# Designing a minibinder for a pentapeptide repeat protein

The target is a pentapeptide repeat-containing protein from Bacteroidota, possibly a single domain of it.

Target sequence: MFSFKFDNCIMDYCTFYGTKLDKTHFIKCSLKEVDFSEANLSSSFFTESDLTGALFSNTNLQKTNFRTATNFAIDPEFNKMKEAKFNSFQLEGLLYKYGLDVE

Starting binder, 76 residues: GPNDFDLSELFKKLNERYTFLRAQSDVDADGREIVIFYFRDNETGEYYKLIVYLDEEDSPVDSSDLILVSRSEALQ

Backbone model:
């Protein structure tokens, strides 16, 4: 059961700072440069959603599903990520701060 | 179902004229949990809020009409 569902929404450049978004499902959404700092996104889904430039800082991402999300950059040291779900081919988005040259 | 509230469809319709700016979790005067969504009208430049009401399971069940607000409130 999802608390909120956003399907094919454009939310670029908005802020969800400090917002309760647990169990929220973003489906095919454009979320470019969205500020999720201080938000609760536990058990939420970013299904087929574009997270280019989205900011996650002190965000609760426990059990959050990123498996079909694209273009995320998340620092695991500054977010709660226990049991967060990823596609194994997209893990470089967790290492962006190291400036790796990945092919 | 008949007359079910569909926040996603409302947002998509609003995106045709309004730009979504931010959301804020809050509690109304009766203690009911709400989320307030702020928008800018792309044609007039005026700012609005939409109040979305939640049930006890945090599911959206209804909304206000758009309510005119100041730029300061919308962009906090």
């Amino acid at each position: 059961m999802f608390s909120f569902k956003f399907d094919n929404c454009i939310m670029d450049y908005c802020t969800f700072y400090g917002t309760k978004l647990d169990k929220t499902h973003f489906i095919k959404c454009s979320l470019k440069e969205v500020d999720f700092s201080e938000a609760n996104l536990s058990s939420s889904f970013f299904t087929e959603s574009d997270l280019t430039g989205a900011l996650f800082s002190n965000t609760n991402l426990q059990k959050t599903n990123f498996r079909t999300a694209t273009n995320f950059a998340i620092d695991p040291e500054f977010n709660k990520m226990k049991e967060a779900k990823f596609n194994s081919f997209q893990l470089e988005g967790l290492l962006y701060k190291y400036g790796l040259d990945v092919e | 179902g008949p007359n079910d509230f569909d926040l996603s469809e409302l947002f998509k319709k609003l995106n045709e004229r309004y730009t979504f700016l931010r959301a804020q979790s809050d509690v109304d005067a009766d203690g009911r949990e709400i989320v307030i969504f702020y928008f800018r009208d792309n044609e007039t430049g005026e700012y609005y809020k939409l109040i979305v009401y939640l049930d006890e399971e945090d599911s959206p069940v209804d909304s206000s009409d758009l309510i005119l607000v100041s730029r300061s409130e919308a962009l906090q």

The site lies at the target's N-terminal end, along a strand from F2 to D7 and the loops that follow, through L21. All structures and binding outcomes here come from computer prediction, with nothing measured in the laboratory. Each variant is made from, and compared with, the current lead, initially the starting binder. Mutations are always in the binder, and target residues are marked as such.

## Variant 1

Problem: E16, in the first helix, has no lasting contact with the target. What does E16S do?

Solution: Predicted affinity falls. Serine makes no lasting contact either, though binder E57 now meets target M1. The contacts offer no explanation, but serine may support the helix less well.

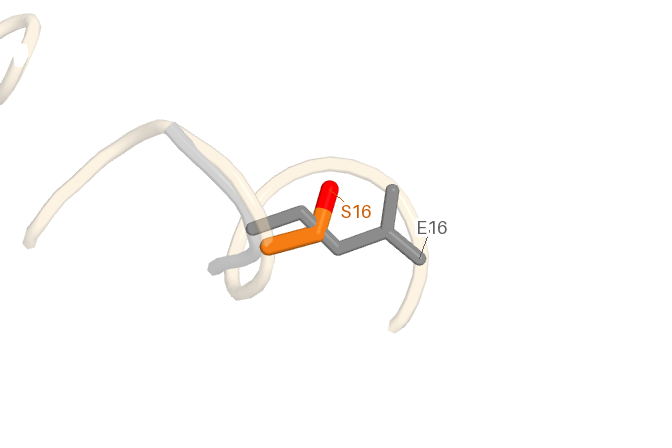
E16S, with no target residue near enough to draw; close-ups show old side chains in gray, new ones in orange and target residues in blue. These views use one predicted model apiece and draw its polar contacts as dashes; the text goes by what most predictions agree on, which may be fewer bonds.

## Variant 2

Problem: Strand residue F37 rests on target F6. Loop residue D58 hydrogen-bonds through its backbone to target S3 and forms a salt bridge with target K20, but sits near the like-charged target D22. How does F37L/D58T fare?

Solution: It is predicted to bind worse. Neither new residue holds a contact, and the binder shifts. Losing the aromatic packing, the salt bridge or both could be responsible.

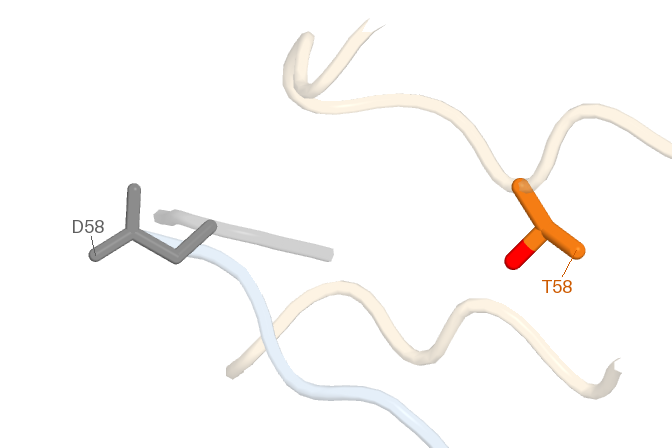
D58T, with the old binder overlaid on the new pose and no target residue within range.

## Variant 3

Problem: F20, in the second strand, lies against target M11, C14 and F16. What follows from F20Y?

Solution: Predicted affinity is far lower, and the binder cannot be placed reliably. The added hydroxyl probably finds neither room nor a partner in this nonpolar patch.

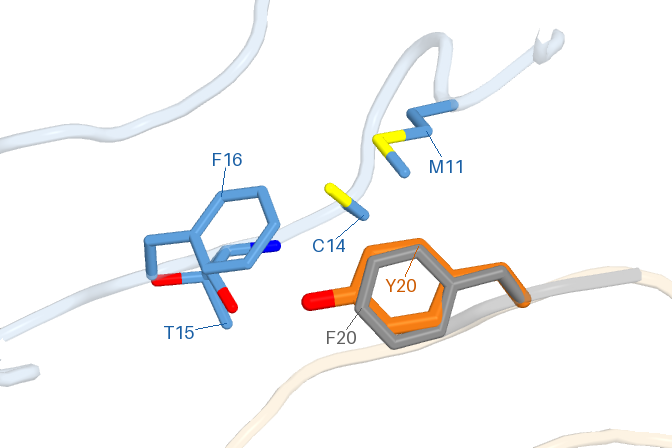
F20Y overlaid on the earlier pose, beside target M11, C14, T15 and F16.

## Variant 4

Problem: Helix residue F11 contacts target F6 and M11, while D58 pairs with target K20. What is the effect of F11M/D58Q?

Solution: Predicted affinity decreases. Methionine keeps target F6 but loses target M11, and glutamine keeps the backbone bond to target S3 without the salt bridge. Either loss may matter.

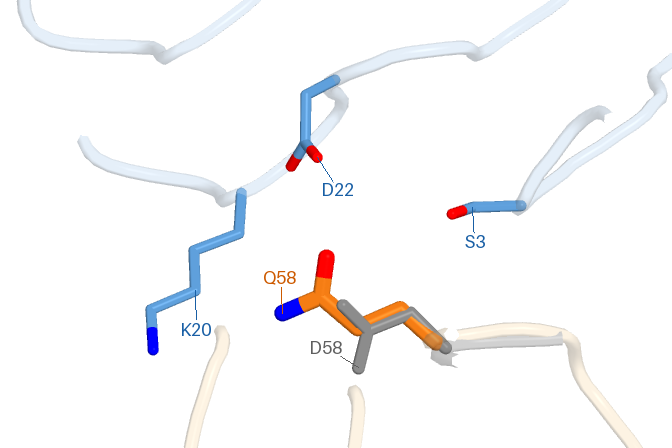
D58Q with target S3, K20 and D22.

## Variant 5

Problem: L7, in the loop before the helix, nestles against target F4 and F6. How does L7V compare?

Solution: The variant is predicted to bind worse. Valine touches both rings, but binder N15 and D58 lose hydrogen bonds as other contacts form. The shorter side chain may draw the binder into a poorer fit.

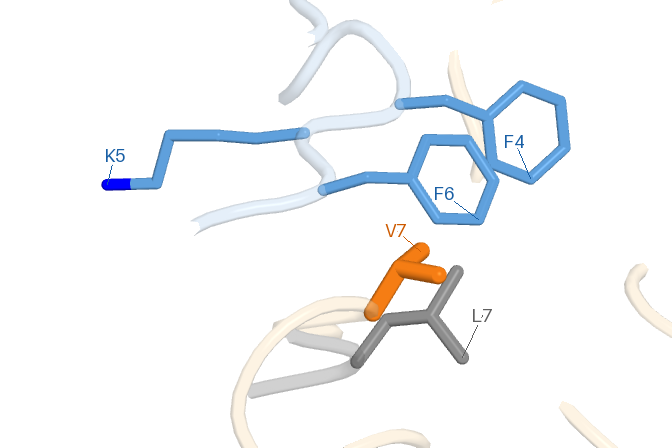
L7V with target F4, K5 and F6.

## Variant 6

Problem: K12, on the helix, leans on target N8. What does K12R change?

Solution: Predicted affinity rises, making this the current lead. Arginine retains that contact and adds a hydrogen bond to the backbone of target D7. Since the charge is unchanged, its reach and hydrogen-bonding ability likely explain the gain.

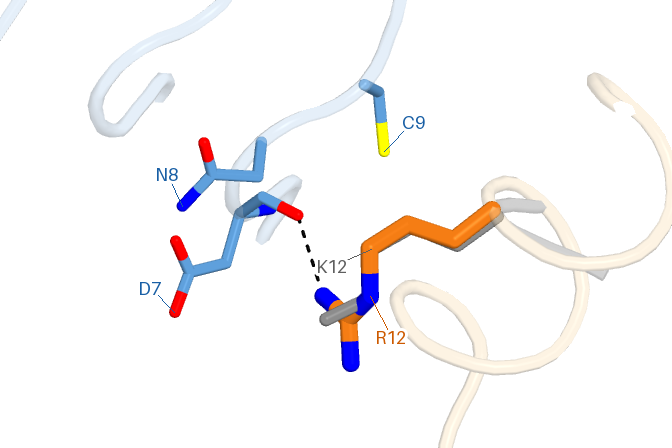
K12R with target D7, N8 and C9.

## Variant 7

Problem: Loop residue P60 touches target F4. What happens with P60V?

Solution: Predicted affinity falls steeply. Valine still touches target F4, but binder L54 leaves that ring and the helix loses packing on target C9 and I10, despite new backbone bonds to target K5. A branched side chain may sit badly in this loop.

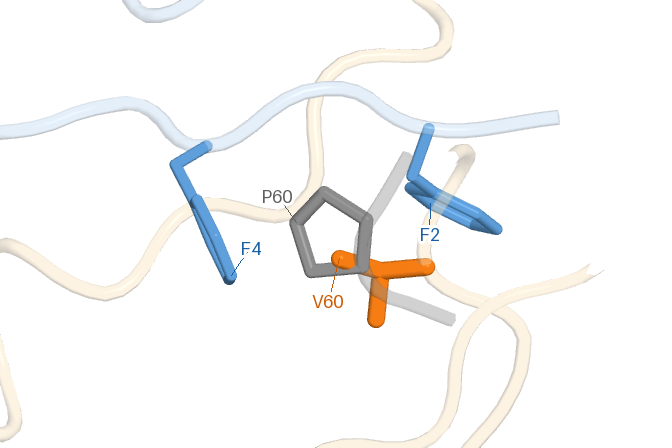
P60V with target F2 and F4, the old binder overlaid on the new pose.

## Variant 8

Problem: F20 covers target M11, C14 and F16. How does F20L fare?

Solution: Predicted affinity is higher, and the variant becomes the current lead. Leucine keeps target M11 and C14 but gives up target F16, while binder S8 gains a hydrogen bond to the backbone of target K5. A smaller nonpolar residue may let the binder settle more comfortably.

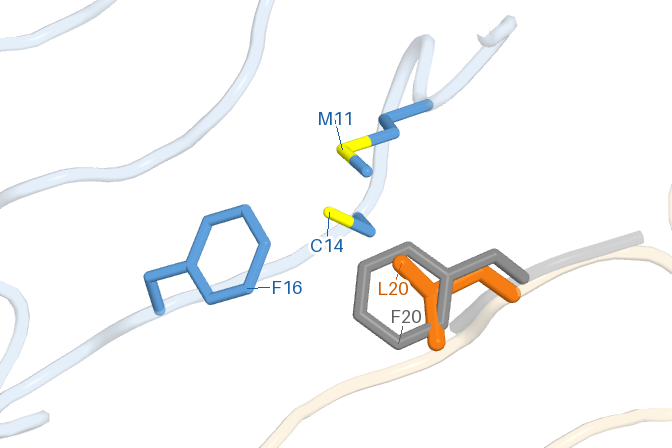
F20L with target M11, C14 and F16.

## Variant 9

Problem: Helix residue N15 packs against target I10 and hydrogen-bonds to its backbone. Loop residue E57 only grazes target M1. What does N15R/E57K do?

Solution: It is predicted to bind much worse. Arginine bonds to the backbone of target N8 instead, and lysine merely brushes target D22 and K23. Binder F11 and R12 lose packing, suggesting a disturbed helix, but the mutations' effects cannot be separated.

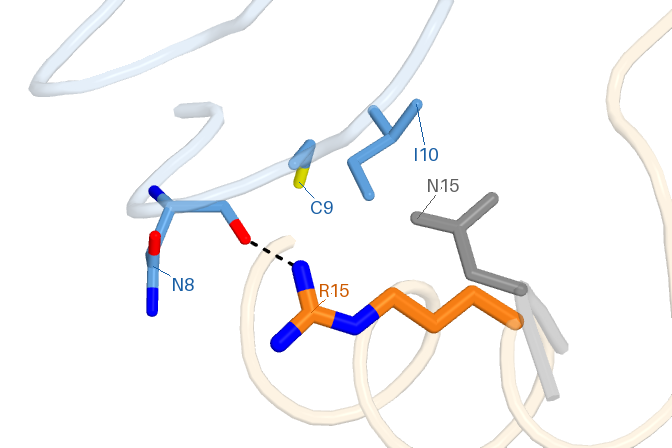
N15R with target N8, C9 and I10.

## Variant 10

Problem: S25, in the second strand, hydrogen-bonds to the backbone of target K20, and P60 now touches target S3 and F4. What results from S25N/P60A?

Solution: Predicted affinity increases, and both mutations enter the current lead. Asparagine keeps the bond and also packs against target K20. Alanine makes no lasting contact and binder D58 disengages, while binder N3, D4 and F5 gain contacts with target F2 and S3. This exchange may be favorable, though neither mutation can be credited alone.

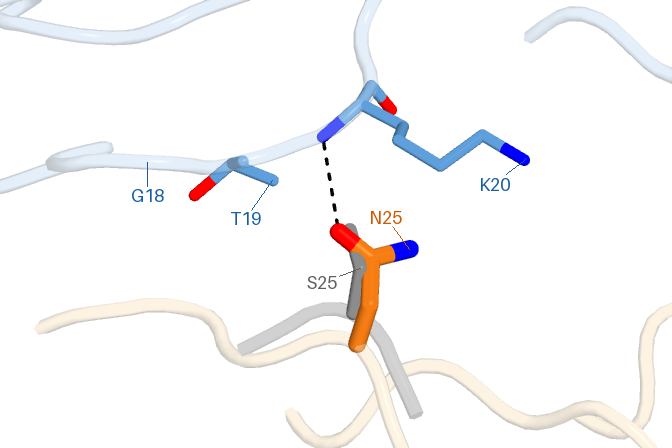
S25N with target G18, T19 and K20.

## Variant 11

Problem: N15 still packs and hydrogen-bonds at target I10. How does N15D compare?

Solution: Predicted affinity is about the same, so the current lead stays. Aspartate has no lasting contact, but binder F11 and K13 form backbone bonds with target I10 and N8, respectively. These may offset the losses here and at binder L7 and S8.

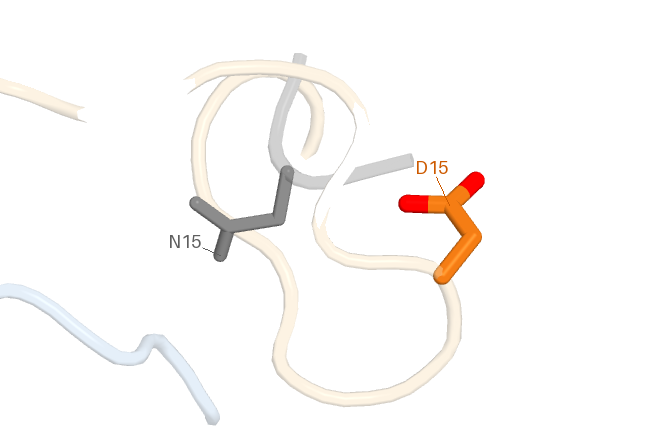
N15D, with the old binder overlaid on the new pose and no target residue nearby.

## Variant 12

Problem: F5, in the first strand, packs against target F2 and F4, and L7 against target F4 and F6. Both also make backbone bonds to the target strand. What does F5Q/L7E do?

Solution: Predicted affinity is much lower. The backbone bonds survive, but glutamine loses target F4 and glutamate loses target F6. Polar side chains probably cover these rings poorly, though each mutation's share is unknown.

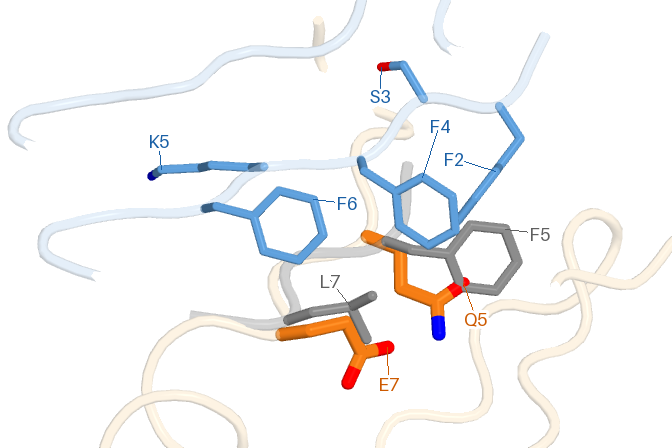
F5Q/L7E with target F2, S3, F4, K5 and F6.

## Variant 13

Problem: D6, in the first strand, packs against target K5 and forms a salt bridge with it. What follows from D6N?

Solution: Predicted affinity decreases. The packing remains, but the salt bridge goes, as does binder N3's contact with target F2. The two side chains are similar in shape, which points to the lost charge.

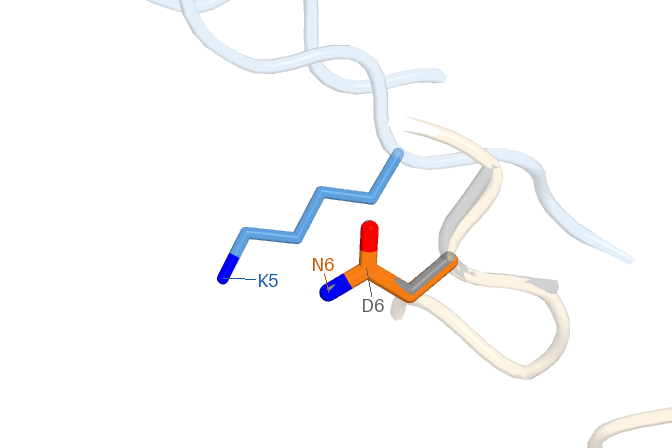
D6N with target K5.

## Variant 14

Problem: L20 sits against target M11 and C14. How does L20I fare?

Solution: The variant is predicted to bind far worse. Isoleucine keeps both and reaches target F16, and binder D58 re-engages, but the binder's N-terminus loses contacts with target F2 and S3. Branching next to the backbone may alter how the binder seats.

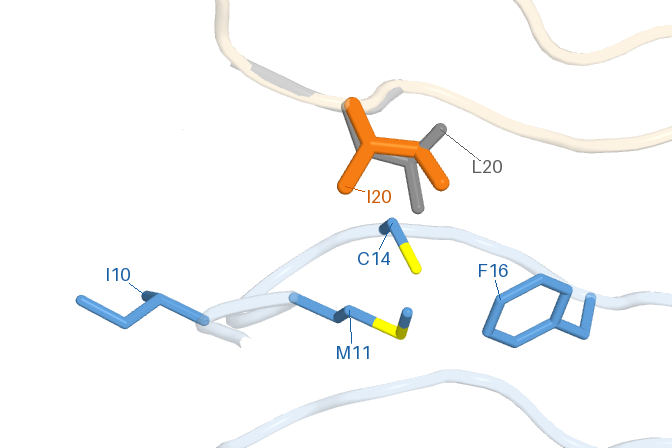
L20I with target I10, M11, C14 and F16.

## Variant 15

Problem: In the current lead, L7 touches target F4 and F6 and shares a backbone bond with target K5. What does L7V do in this setting?

Solution: Predicted affinity is lower. Valine retains only target F4. Both comparisons suggest that leucine's length and shape suit this pair of rings.

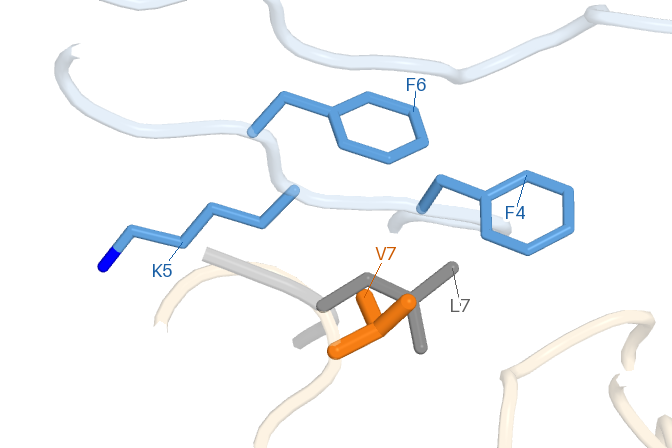
L7V beside target F4, K5 and F6.

## Variant 16

Problem: F5 lies on target F2 and F4, with backbone bonds to target S3 and K5. What is the effect of F5L?

Solution: Predicted affinity hardly changes, and the current lead stands. Leucine preserves all these contacts, so nonpolar bulk seems sufficient without a ring.

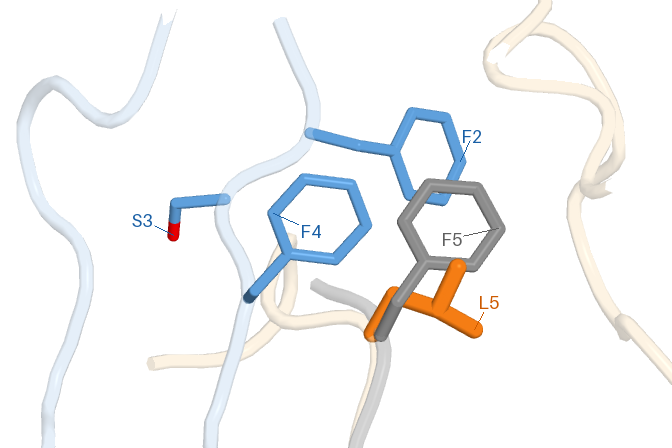
F5L with target F2, S3 and F4.

## Variant 17

Problem: A23, in the second strand, touches target F16 and hydrogen-bonds through its backbone to target T15 and T19. What happens with A23L?

Solution: Predicted affinity falls sharply. Leucine packs against target F16 and T19, but the hydrogen bonds vanish, the binder shifts and its N-terminus loses contacts. The extra bulk probably pries the backbones apart.

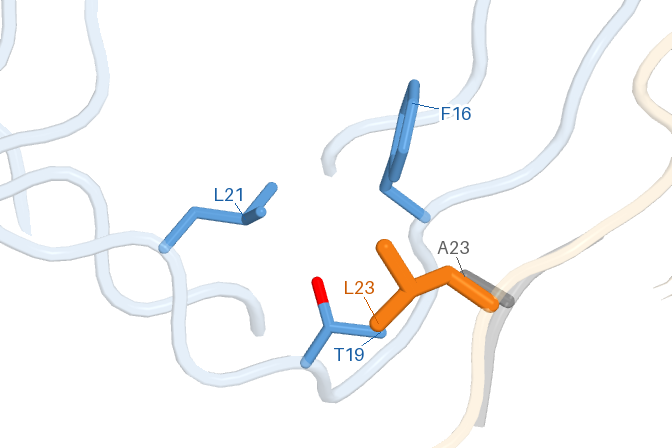
A23L with target F16, T19 and L21.

## Variant 18

Problem: V35, in the third strand, touches target F4. How does V35F compare?

Solution: It is predicted to bind better and becomes the current lead. Phenylalanine reaches target F2, F4, T19 and L21, and binder N3 gains a backbone bond with target S3. The ring likely fills space that valine leaves empty.

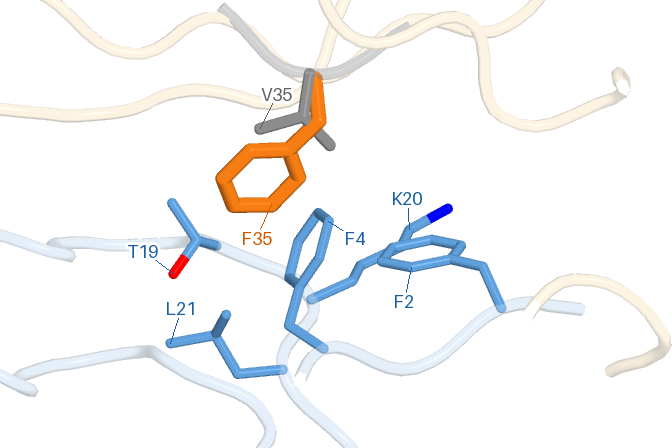
V35F with target F2, F4, T19, K20 and L21.

## The final design

The best design carries K12R/F20L/S25N/V35F/P60A. It has a confidently modelled interface and is predicted to bind far better than the starting binder.

Final sequence: GPNDFDLSELFRKLNERYTLLRAQNDVDADGREIFIFYFRDNETGEYYKLIVYLDEEDSAVDSSDLILVSRSEALQ

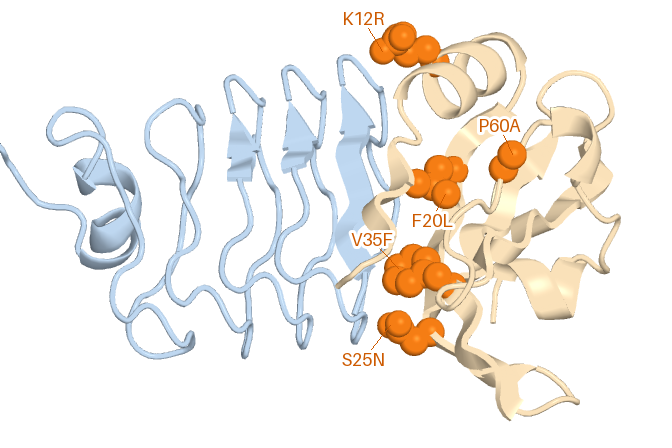
The final complex, with the target in pale blue, the binder in pale orange and side chains that differ from the start as orange spheres.

## What this target wants

The predictions favor nonpolar cover for target F2, F4 and F6, supported by backbone pairing with target S3 and K5. In the binder, that means phenylalanine or leucine at 5, leucine at 7 and phenylalanine at 35. Phenylalanines at 11 and 37 also contribute packing, though neither is tested alone.

Along the target's loops, the predictions favor leucine at binder position 20, against target M11 and C14, and a small alanine at 23, where the backbone bonds to target T15. Around these, they favor arginine at 12 for the backbone of target D7, and asparagine at 25 together with alanine at 60. Aspartate is preferred at 6, beside target K5, although its salt bridge is absent from the final model.

The predictions argue against valine at binder positions 7 or 60, tyrosine or isoleucine at 20, serine at 16, bulk at 23, and polar residues at 5 and 7 together.